Side-chain swaps in an antibody Fv directed at Giardia cytochrome b5

A protein surface rich in charged loops is a demanding site for a binder, because each polar group that is buried gives up water and needs a partner in return. The site considered here, on outer mitochondrial membrane cytochrome b5 from Giardia, mixes acidic and basic side chains with a few nonpolar ones. The binder is an antibody Fv.

Target sequence: MSEHHGRPSGVAFLMQHRRIKGVPAHVAANTNYTANQVYEHRSEDDCWVTYRGRVYDITQYLDWHPAGKDILRPFFGYDITEACNVAHSWVGIHKMIEPLHIGMLQGPPRLLQGYDYDALRTRDLRRGSPA

Starting Fv: VH: EVQLQESGPSLVKPSQTLSLTCSVTGDSITRYFWSWIRKFPGNKLEYMGYIDDDGGAKYHPSLKSRISITRDTSKNQYYLQLNSVTTEDTATYYCARKGLYYWGQGTSVTVSS VL: DIVLTQSPATLSVTPGDSVSLSCRASQSVNNRLHWYQQKSHESPRLLIKYTSTLLSGIPSRFSGSGSGTDFTLSINSVETEDFGMYFCQQNFTPILTFGGGTKLEIK

Backbone model:
Amino acid sequence: MSEHHGRPSGVAFLMQHRRIKGVPAHVAANTNYTANQVYEHRSEDDCWVTYRGRVYDITQYLDWHPAGKDILRPFFGYDITEACNVAHSWVGIHKMIEPLHIGMLQGPPRLLQGYDYDALRTRDLRRGSPA
Amino acid sequence: EVQLQESGPSLVKPSQTLSLTCSVTGDSITRYFWSWIRKFPGNKLEYMGYIDDDGGAKYHPSLKSRISITRDTSKNQYYLQLNSVTTEDTATYYCARKGLYYWGQGTSVTVSS
Amino acid sequence: DIVLTQSPATLSVTPGDSVSLSCRASQSVNNRLHWYQQKSHESPRLLIKYTSTLLSGIPSRFSGSGSGTDFTLSINSVETEDFGMYFCQQNFTPILTFGGGTKLEIK
């Protein structure tokens, strides 16, 4: 909650935004989107991602991401599963965005091609997330 | 501070093509989605369509046969073309970033003989 | 295409009255329902995003509620500066749609 620490944690996001009325779980489980439909939502004012076969509308989360929204920007409209695997500051993101689940992915995810995951890991370590 | 400004003719004759320009400052048009909206004399708003960050466009189904939204990234401008206009296309035309927080001031277009 | 139906079409009130404007969607838009004010000769102004989130600088007499298909904009104690057009708008689908509007006018 301060300098670079001025970005709220995932717990702070959930505490401050628990009143966000999301899609009921049964509706999300029975609503299907293709990766092409998800890709249409890739602006910071309208941002969907996929994670492990689920579609999330993360628009309201973007200002709360610990590493800032600019590190997320290449992934707007894409799958974030691998980014979550390699970026320490993204660990546990699925708990933070779970209330933002809107549907299931039909077919393969859209993967960001040619992305430098080593640069992502290096940038994440420089931000110094304690365990 | 994103700013958008519409420009183009205020009068177009029926059957002609309406062409409008949106000039954007404060953001690159390649980072966001950009929209055209119009307001008819009866205070009805119609979302006409958008251009995405890759230059692809998507249109309202009622306009699909005669609308085109394009861009010139070197000028940081995007454009509306509406073919075969009629008096029913008389409206105030707005450009806006797709989130619809940032709007241009609007440009009034009359279609008449 | 998601149709948004606003009612009433016109609301005539005296300053100090409290009012509610209705917006109904032809299918669920989740919480992706937003409210705009447009005064004469101005561009639309976003008041409320995501059903109930008031934008910075918007007076607290404005509030939004609802979910799914049925949404309400409320103005507690209308002030003279509040007169104008009010539109709901959904962004659940890539092609956005607006409601037909409610005109708030002085009685």

All structures and outcomes below are computational predictions, and none has been tested experimentally. Residues are numbered sequentially along each chain, not by an antibody convention. Each design is compared with the baseline, the best sequence up to that point.

Design 1. Heavy-chain Phe33 to Tyr, Gly56 to Lys and Gly99 to Ser are combined with light-chain Phe92 to Leu. Phe33 lies against target Arg42 and Ser43, Gly56 has no stable contact, Gly99 grazes target Asp45, and Phe92 brushes target Tyr33, His41 and Trp48. Predicted binding is stronger, and all four swaps enter the baseline. Light-chain Leu92 packs against target Trp48 and makes a backbone hydrogen bond to His41. In the heavy chain, Ser99 rests on target Asp45, Tyr33 keeps the Ser43 contact, Lys56 finds no partner, and Lys98 loses its salt bridge to target Asp46. A closer fit at Leu92 and Ser99 may explain the gain, although the swaps cannot be credited separately.

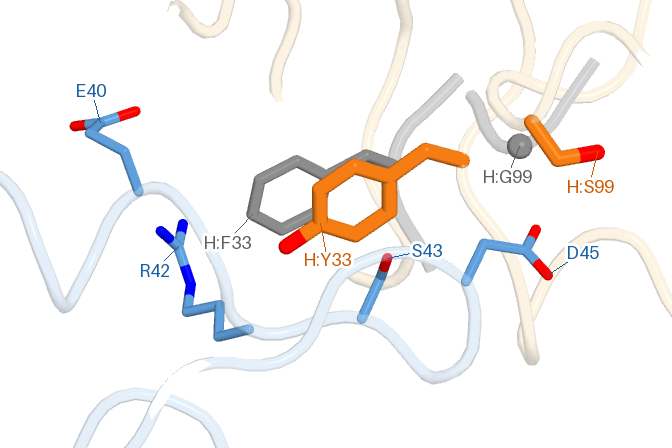
Heavy-chain Phe33 to Tyr and Gly99 to Ser, with old side chains in gray, new ones in orange, and target Glu40, Arg42, Ser43 and Asp45 in blue. Dashes in these pictures mark polar contacts in a single prediction; a bond that most other predictions lack is treated as absent in the text.

Design 2. Heavy-chain Tyr32 to Phe, Tyr50 to Ile and Asp52 to Tyr accompany light-chain Arg32 to Gly. Tyr32 rests on target Glu44 and Asp45, Tyr50 grazes target Glu40, and Asp52 pairs with target Arg42. Light-chain Arg32 forms salt bridges with target Asp46 and Asp57 and leans on Trp48. The predicted effect is negative, and the baseline stands. Phe32 preserves the packing and Tyr52 hydrogen-bonds to target Glu40, but Ile50 has no lasting contact, Gly32 only brushes target Tyr33, and the Fv shifts. The lost salt bridges are a plausible cause.

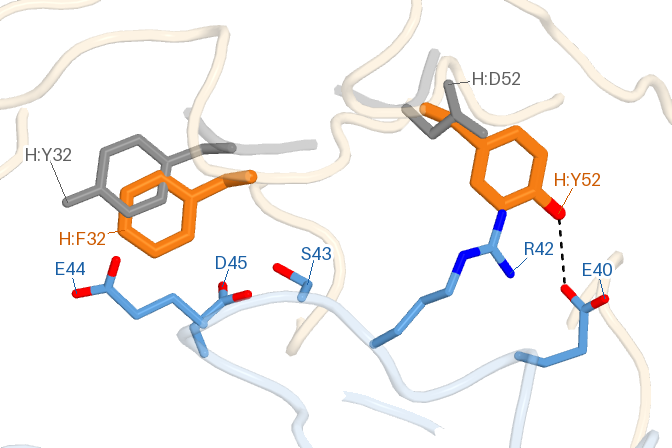
Heavy-chain Tyr32 to Phe and Asp52 to Tyr beside target Glu40, Arg42, Ser43, Glu44 and Asp45.

Design 3. The only swap is light-chain Thr53 to Gln, at a CDR-L2 position with no stable target contact. It is expected to enhance affinity greatly and is carried forward. Gln53 lightly touches target Arg19, Ile20, Lys21 and Gln60, while nearby light-chain Tyr50 gains a hydrogen bond to target Asp57. Since its own contacts are marginal, the longer side chain may work partly by settling the loop against the target.

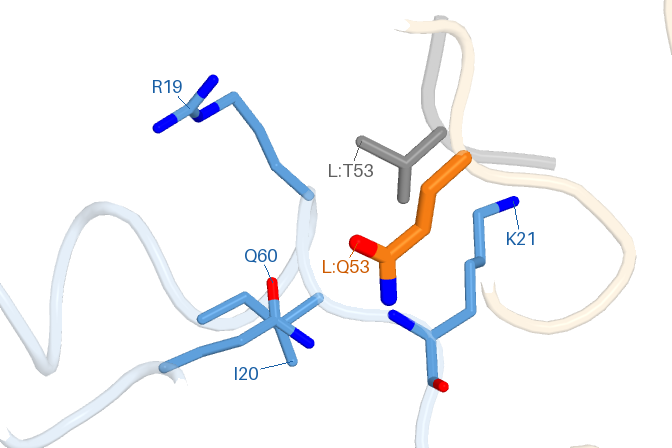
Light-chain Thr53 to Gln with target Arg19, Ile20, Lys21 and Gln60.

Design 4. Heavy-chain Tyr32 to Gly removes a CDR-H1 ring that rests on target Glu44 and Asp45. Predicted binding is essentially unchanged, and the baseline keeps Tyr. Gly32 only grazes Asp45, but heavy-chain Arg97 now packs against that residue and forms a salt bridge with Glu44. The ring appears dispensable, perhaps because the arginine compensates.

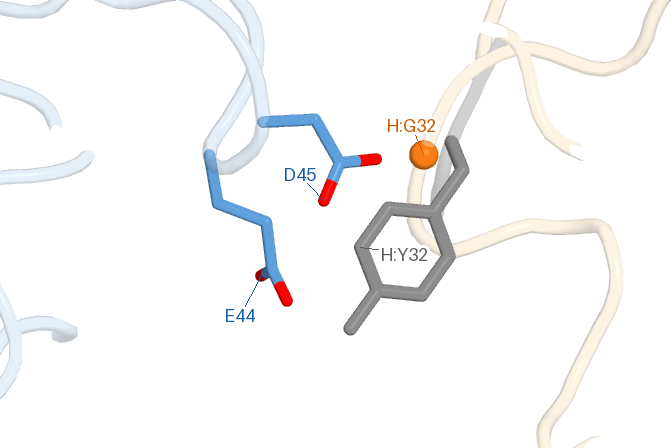
Heavy-chain Tyr32 to Gly next to target Glu44 and Asp45.

Design 5. Light-chain Lys49 to Ser alters a framework residue in faint contact with target Gln60. Predicted binding is much weaker, so Lys stays. Ser49 makes no stable contact and the Fv shifts, separating light-chain Asn30 from its hydrogen-bond partner, target Tyr33. Light-chain Arg32 also stops packing against target Trp48, and Tyr50 loses its bond to target Asp57. The lysine may help position the neighboring loops despite doing little directly.

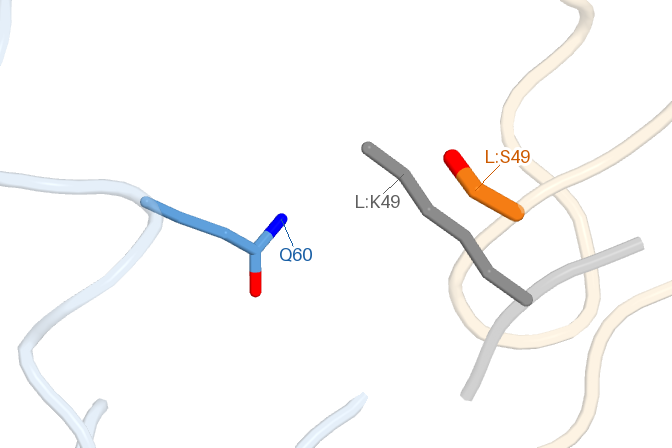
Light-chain Lys49 to Ser with target Gln60.

Design 6. Heavy-chain Lys98 to Arg in CDR-H3 is paired with light-chain Thr93 to Asn in CDR-L3. Neither old residue engages the target consistently in the baseline. The predicted effect is strongly negative, and neither swap is kept. Arg98 gains a salt bridge to target Asp46, while Asn93 remains without a partner. These contacts do not explain the result.

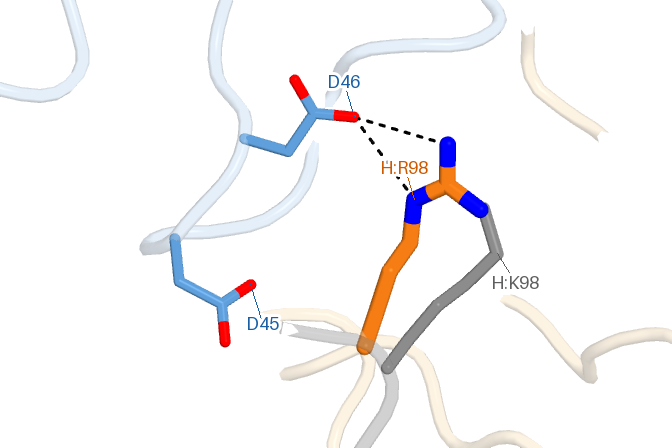
Heavy-chain Lys98 to Arg near target Asp45 and Asp46.

Design 7. The swaps are heavy-chain Ser99 to Gly and light-chain Tyr50 to Phe. Ser99 sits against target Asp45, and Tyr50 hydrogen-bonds to target Asp57. The pair is expected to reduce affinity and is set aside. Gly99 hardly reaches Asp45, and Phe50, lacking a hydroxyl, packs against target Thr59 and Gln60 instead. Nearby, light-chain Arg32 trades packing against target Trp48 for a hydrogen bond to Thr59. Loss of the Asp57 bond probably contributes, though either swap could be responsible.

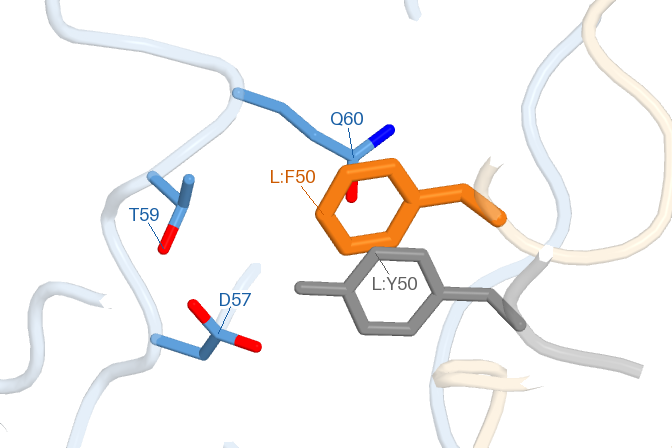
Light-chain Tyr50 to Phe beside target Asp57, Thr59 and Gln60.

Design 8. Light-chain Asn31 to Arg changes a CDR-L1 residue that hydrogen-bonds to the backbone of target Lys21 and lies against Val23. Predicted binding is far weaker, and Asn is retained. Arg31 keeps the backbone bond but loses the Val23 packing. New heavy-chain contacts, including a salt bridge to target Asp70, evidently do not compensate. A compact amide probably fits this target loop better than a long cation.

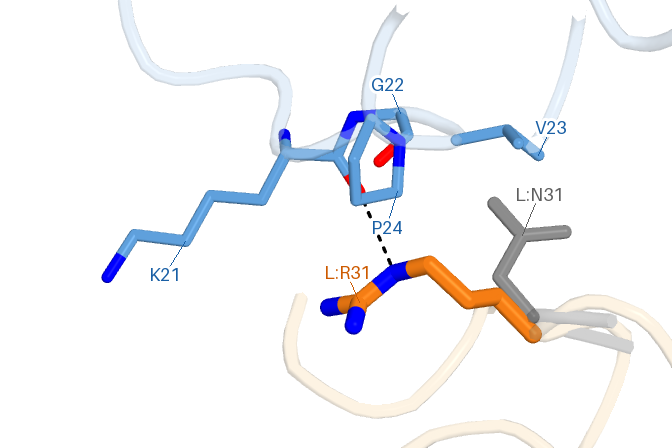
Light-chain Asn31 to Arg with target Lys21, Gly22, Val23 and Pro24.

Design 9. Light-chain Gln53 to Asn shortens by one methylene the side chain that brushes target Arg19, Ile20, Lys21 and Gln60. This is expected to reduce affinity sharply, and Gln remains. Asn53 packs against Ile20 alone. Since both Thr and Asn fare much worse than Gln, reach seems to matter here, and an amide group alone is not sufficient.

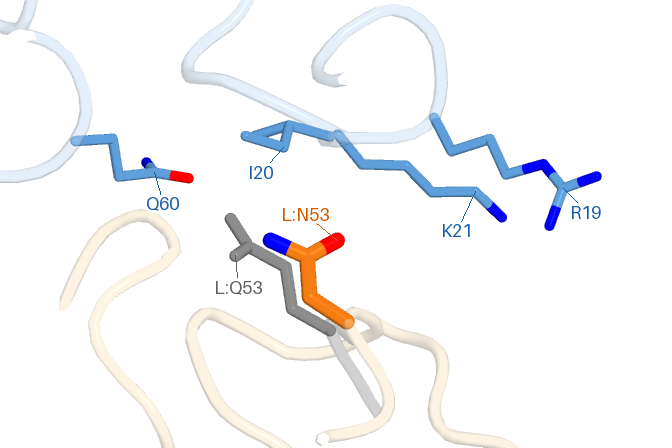
Light-chain Gln53 to Asn near target Arg19, Ile20, Lys21 and Gln60.

Design 10. Heavy-chain Ser99 to Thr comes with light-chain Arg32 to His. Ser99 contacts target Asp45, while Arg32 bridges target Asp46 and Asp57 and lies against Trp48. The predicted effect is large and negative, leaving the baseline as it is. Thr99 adds a hydrogen bond to Asp45, but His32 exchanges the arginine's contacts for packing against target Ile102. Histidine, shorter and mostly neutral, is probably a poor partner for these carboxylates.

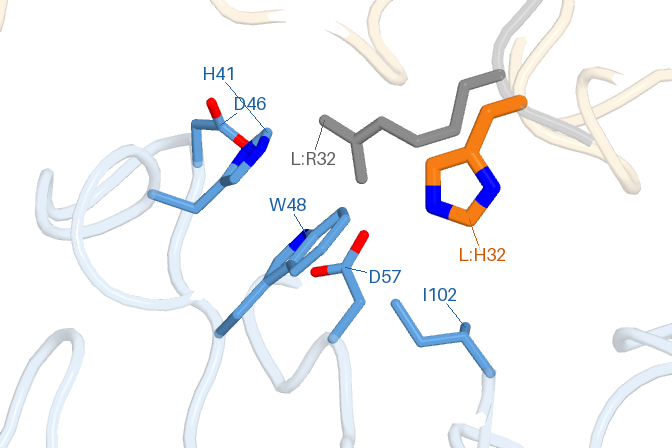
Light-chain Arg32 to His among target His41, Asp46, Trp48, Asp57 and Ile102.

Design 11. Both swaps are in the light chain, Arg32 to Lys and Pro94 to Ile. Arg32 engages target Asp46, Asp57 and Trp48, and Pro94 rests on target Glu40. Predicted binding is much weaker, and both are discarded. Ile94 keeps the Glu40 contact. Lys32 packs against target Trp48 and Ile102 and pairs with Asp57 but not Asp46, and light-chain Tyr50 loses its hydrogen bond to Asp57. Spanning the aspartates may require arginine's broad guanidinium group, although losing the proline's rigidity could also matter.

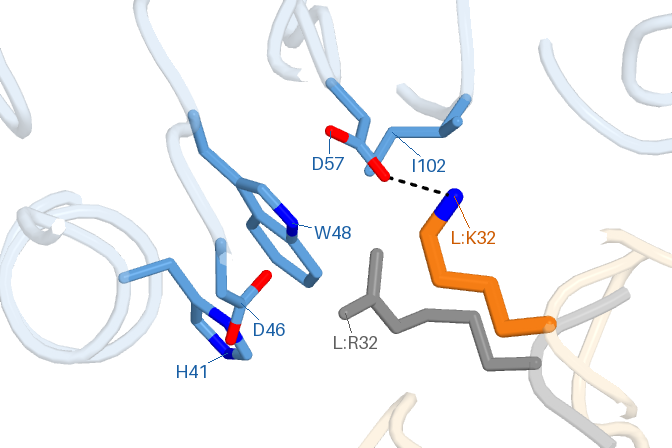
Light-chain Arg32 to Lys with target His41, Asp46, Trp48, Asp57 and Ile102.

Design 12. Light-chain Tyr50 to Asn puts a small amide in place of the phenol that hydrogen-bonds to target Asp57. The swap is expected to reduce affinity greatly and is not adopted. The Fv cannot be placed on the target reliably, so its new contacts are unknown. Asn may be too short to reach Asp57 or fill the space left by the ring.

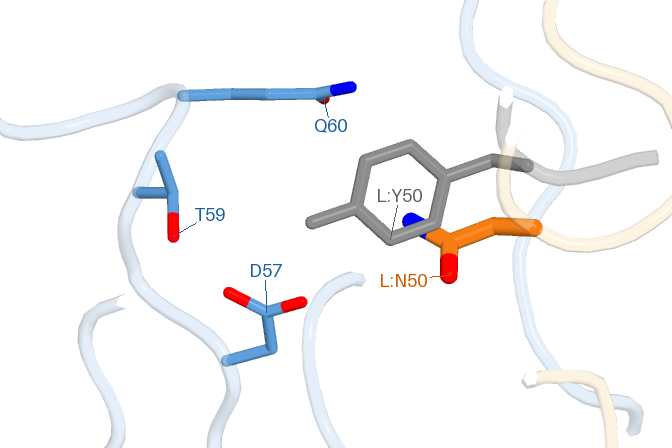
Light-chain Tyr50 to Asn with target Asp57, Thr59 and Gln60.

Design 13. Heavy-chain Tyr33 to Trp is combined with light-chain Ser52 to Gln. In the baseline, this CDR-H1 tyrosine hydrogen-bonds to target Arg42 and rests on Ser43, while Ser52 grazes target Lys21. The predicted effect is positive, and both swaps join the baseline. Trp33 packs against Arg42 and Ser43, whereas Gln52 has no stable contact. The broad indole may cover the arginine well enough to outweigh the lost hydrogen bond, but a contribution from Gln52 is not excluded.

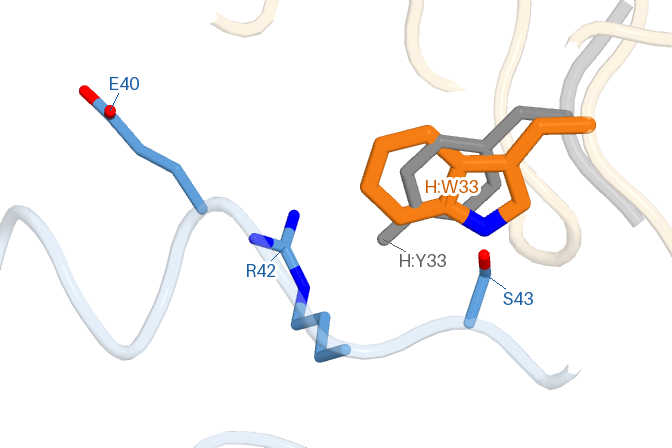
Heavy-chain Tyr33 to Trp beside target Glu40, Arg42 and Ser43.

Design 14. Light-chain Leu92 to Tyr and Leu96 to Tyr both fall in CDR-L3. Leu92 lies against target Tyr33 and Trp48 and makes a backbone hydrogen bond to His41, while Leu96 has no regular partner. Predicted binding is far weaker, so both leucines stay. The Fv adopts a different pose, with Tyr92 disengaged and Tyr96 packed against and hydrogen-bonded to target Asp45. One or both rings may be too bulky for the original arrangement.

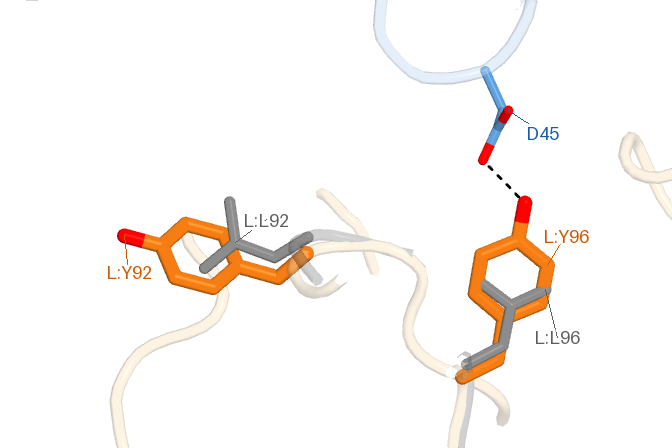
Light-chain Leu92 to Tyr and Leu96 to Tyr with target Asp45, the old Fv superimposed on the new pose.

Design 15. Heavy-chain Arg97 to Lys accompanies light-chain Arg32 to Tyr, Gln52 to Glu and Gln53 to Ile. Arg97 pairs with target Asp45, and Arg32 with target Asp46 and Asp57. Gln52 has no stable contact, and Gln53 skims target Arg19, Ile20 and Gln60. The predicted effect is strongly negative, and the baseline holds. Lys97 preserves its salt bridge, and Glu52 gains one with target Lys21. Tyr32 packs against target Trp48 and Ile102 and hydrogen-bonds to Asp57, but Ile53 disengages and light-chain Tyr50 loses its Asp57 bond. Removal of Arg32 and Gln53 plausibly outweighs the gains.

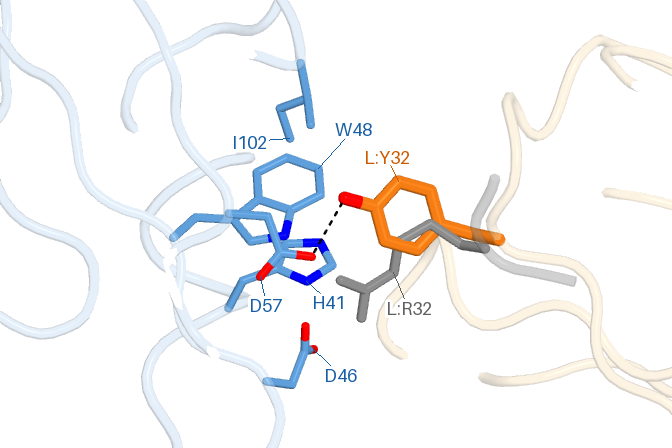
Light-chain Arg32 to Tyr among target His41, Asp46, Trp48, Asp57 and Ile102.

Design 16. Heavy-chain Trp33 to Phe puts a smaller ring where the indole covers target Arg42 and Ser43. Predicted binding is weaker, and Trp is kept. Phe33 contacts the same residues, and heavy-chain Tyr50 and Ser99 gain hydrogen bonds to target Glu40 and Asp45, respectively. The contacts alone do not account for the decline, but the indole's larger surface is a likely advantage.

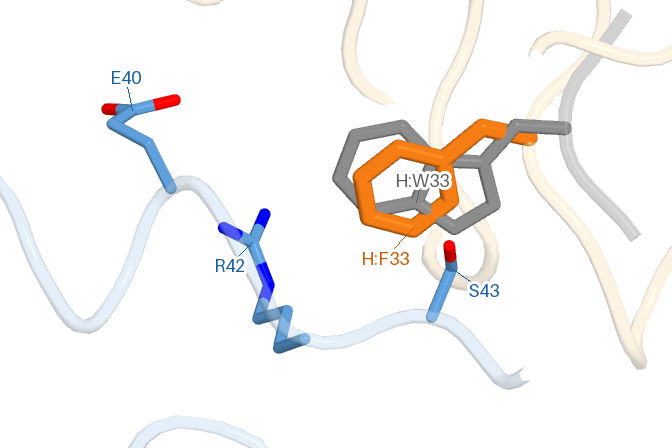
Heavy-chain Trp33 to Phe beside target Glu40, Arg42 and Ser43.

Design 13 is the best overall, with predicted binding much stronger than that of the starting Fv and a confidently modelled interface. It carries heavy-chain Trp33, Lys56 and Ser99 and light-chain Gln52, Gln53 and Leu92.

Final Fv: VH: EVQLQESGPSLVKPSQTLSLTCSVTGDSITRYWWSWIRKFPGNKLEYMGYIDDDGKAKYHPSLKSRISITRDTSKNQYYLQLNSVTTEDTATYYCARKSLYYWGQGTSVTVSS VL: DIVLTQSPATLSVTPGDSVSLSCRASQSVNNRLHWYQQKSHESPRLLIKYTQQLLSGIPSRFSGSGSGTDFTLSINSVETEDFGMYFCQQNLTPILTFGGGTKLEIK

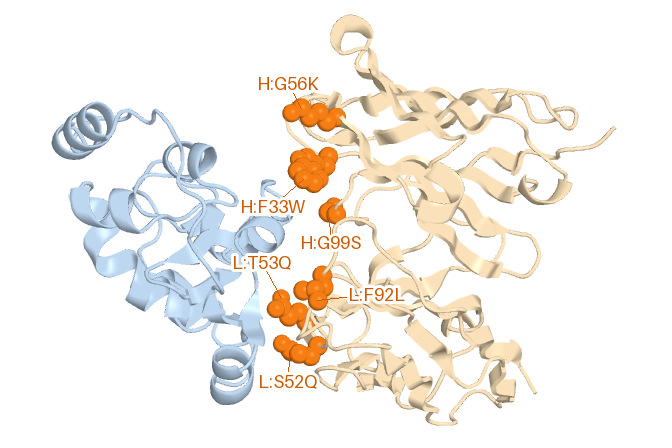
The final complex, with the target in pale blue, the Fv in pale orange and side chains that differ from the start as orange spheres.

In the light chain, the predictions favor Arg32 spanning target Asp46 and Asp57, with Tyr50 supplying a hydrogen bond to Asp57. Every design lacking that arginine fares worse, although each also carries other swaps. They further favor a long amide at position 53, a compact one at 31 against target Val23, Leu92 against target Tyr33 and Trp48, and an unchanged framework Lys49. In the heavy chain, they favor a broad aromatic at 33 over target Arg42 and Ser43. Heavy-chain Asp52 and Arg97 supply opposite charges to target Arg42 and Asp45, while the ring at heavy-chain position 32 appears optional.

The predictions argue against shortening light-chain residues 49, 50 or 53, replacing light-chain Asn31 with Arg, or placing tyrosines at both 92 and 96 in CDR-L3. An added salt bridge or hydrogen bond is not by itself a sign of stronger predicted binding. The favored designs add fit around the site while preserving the light-chain contacts with target Asp46 and Asp57.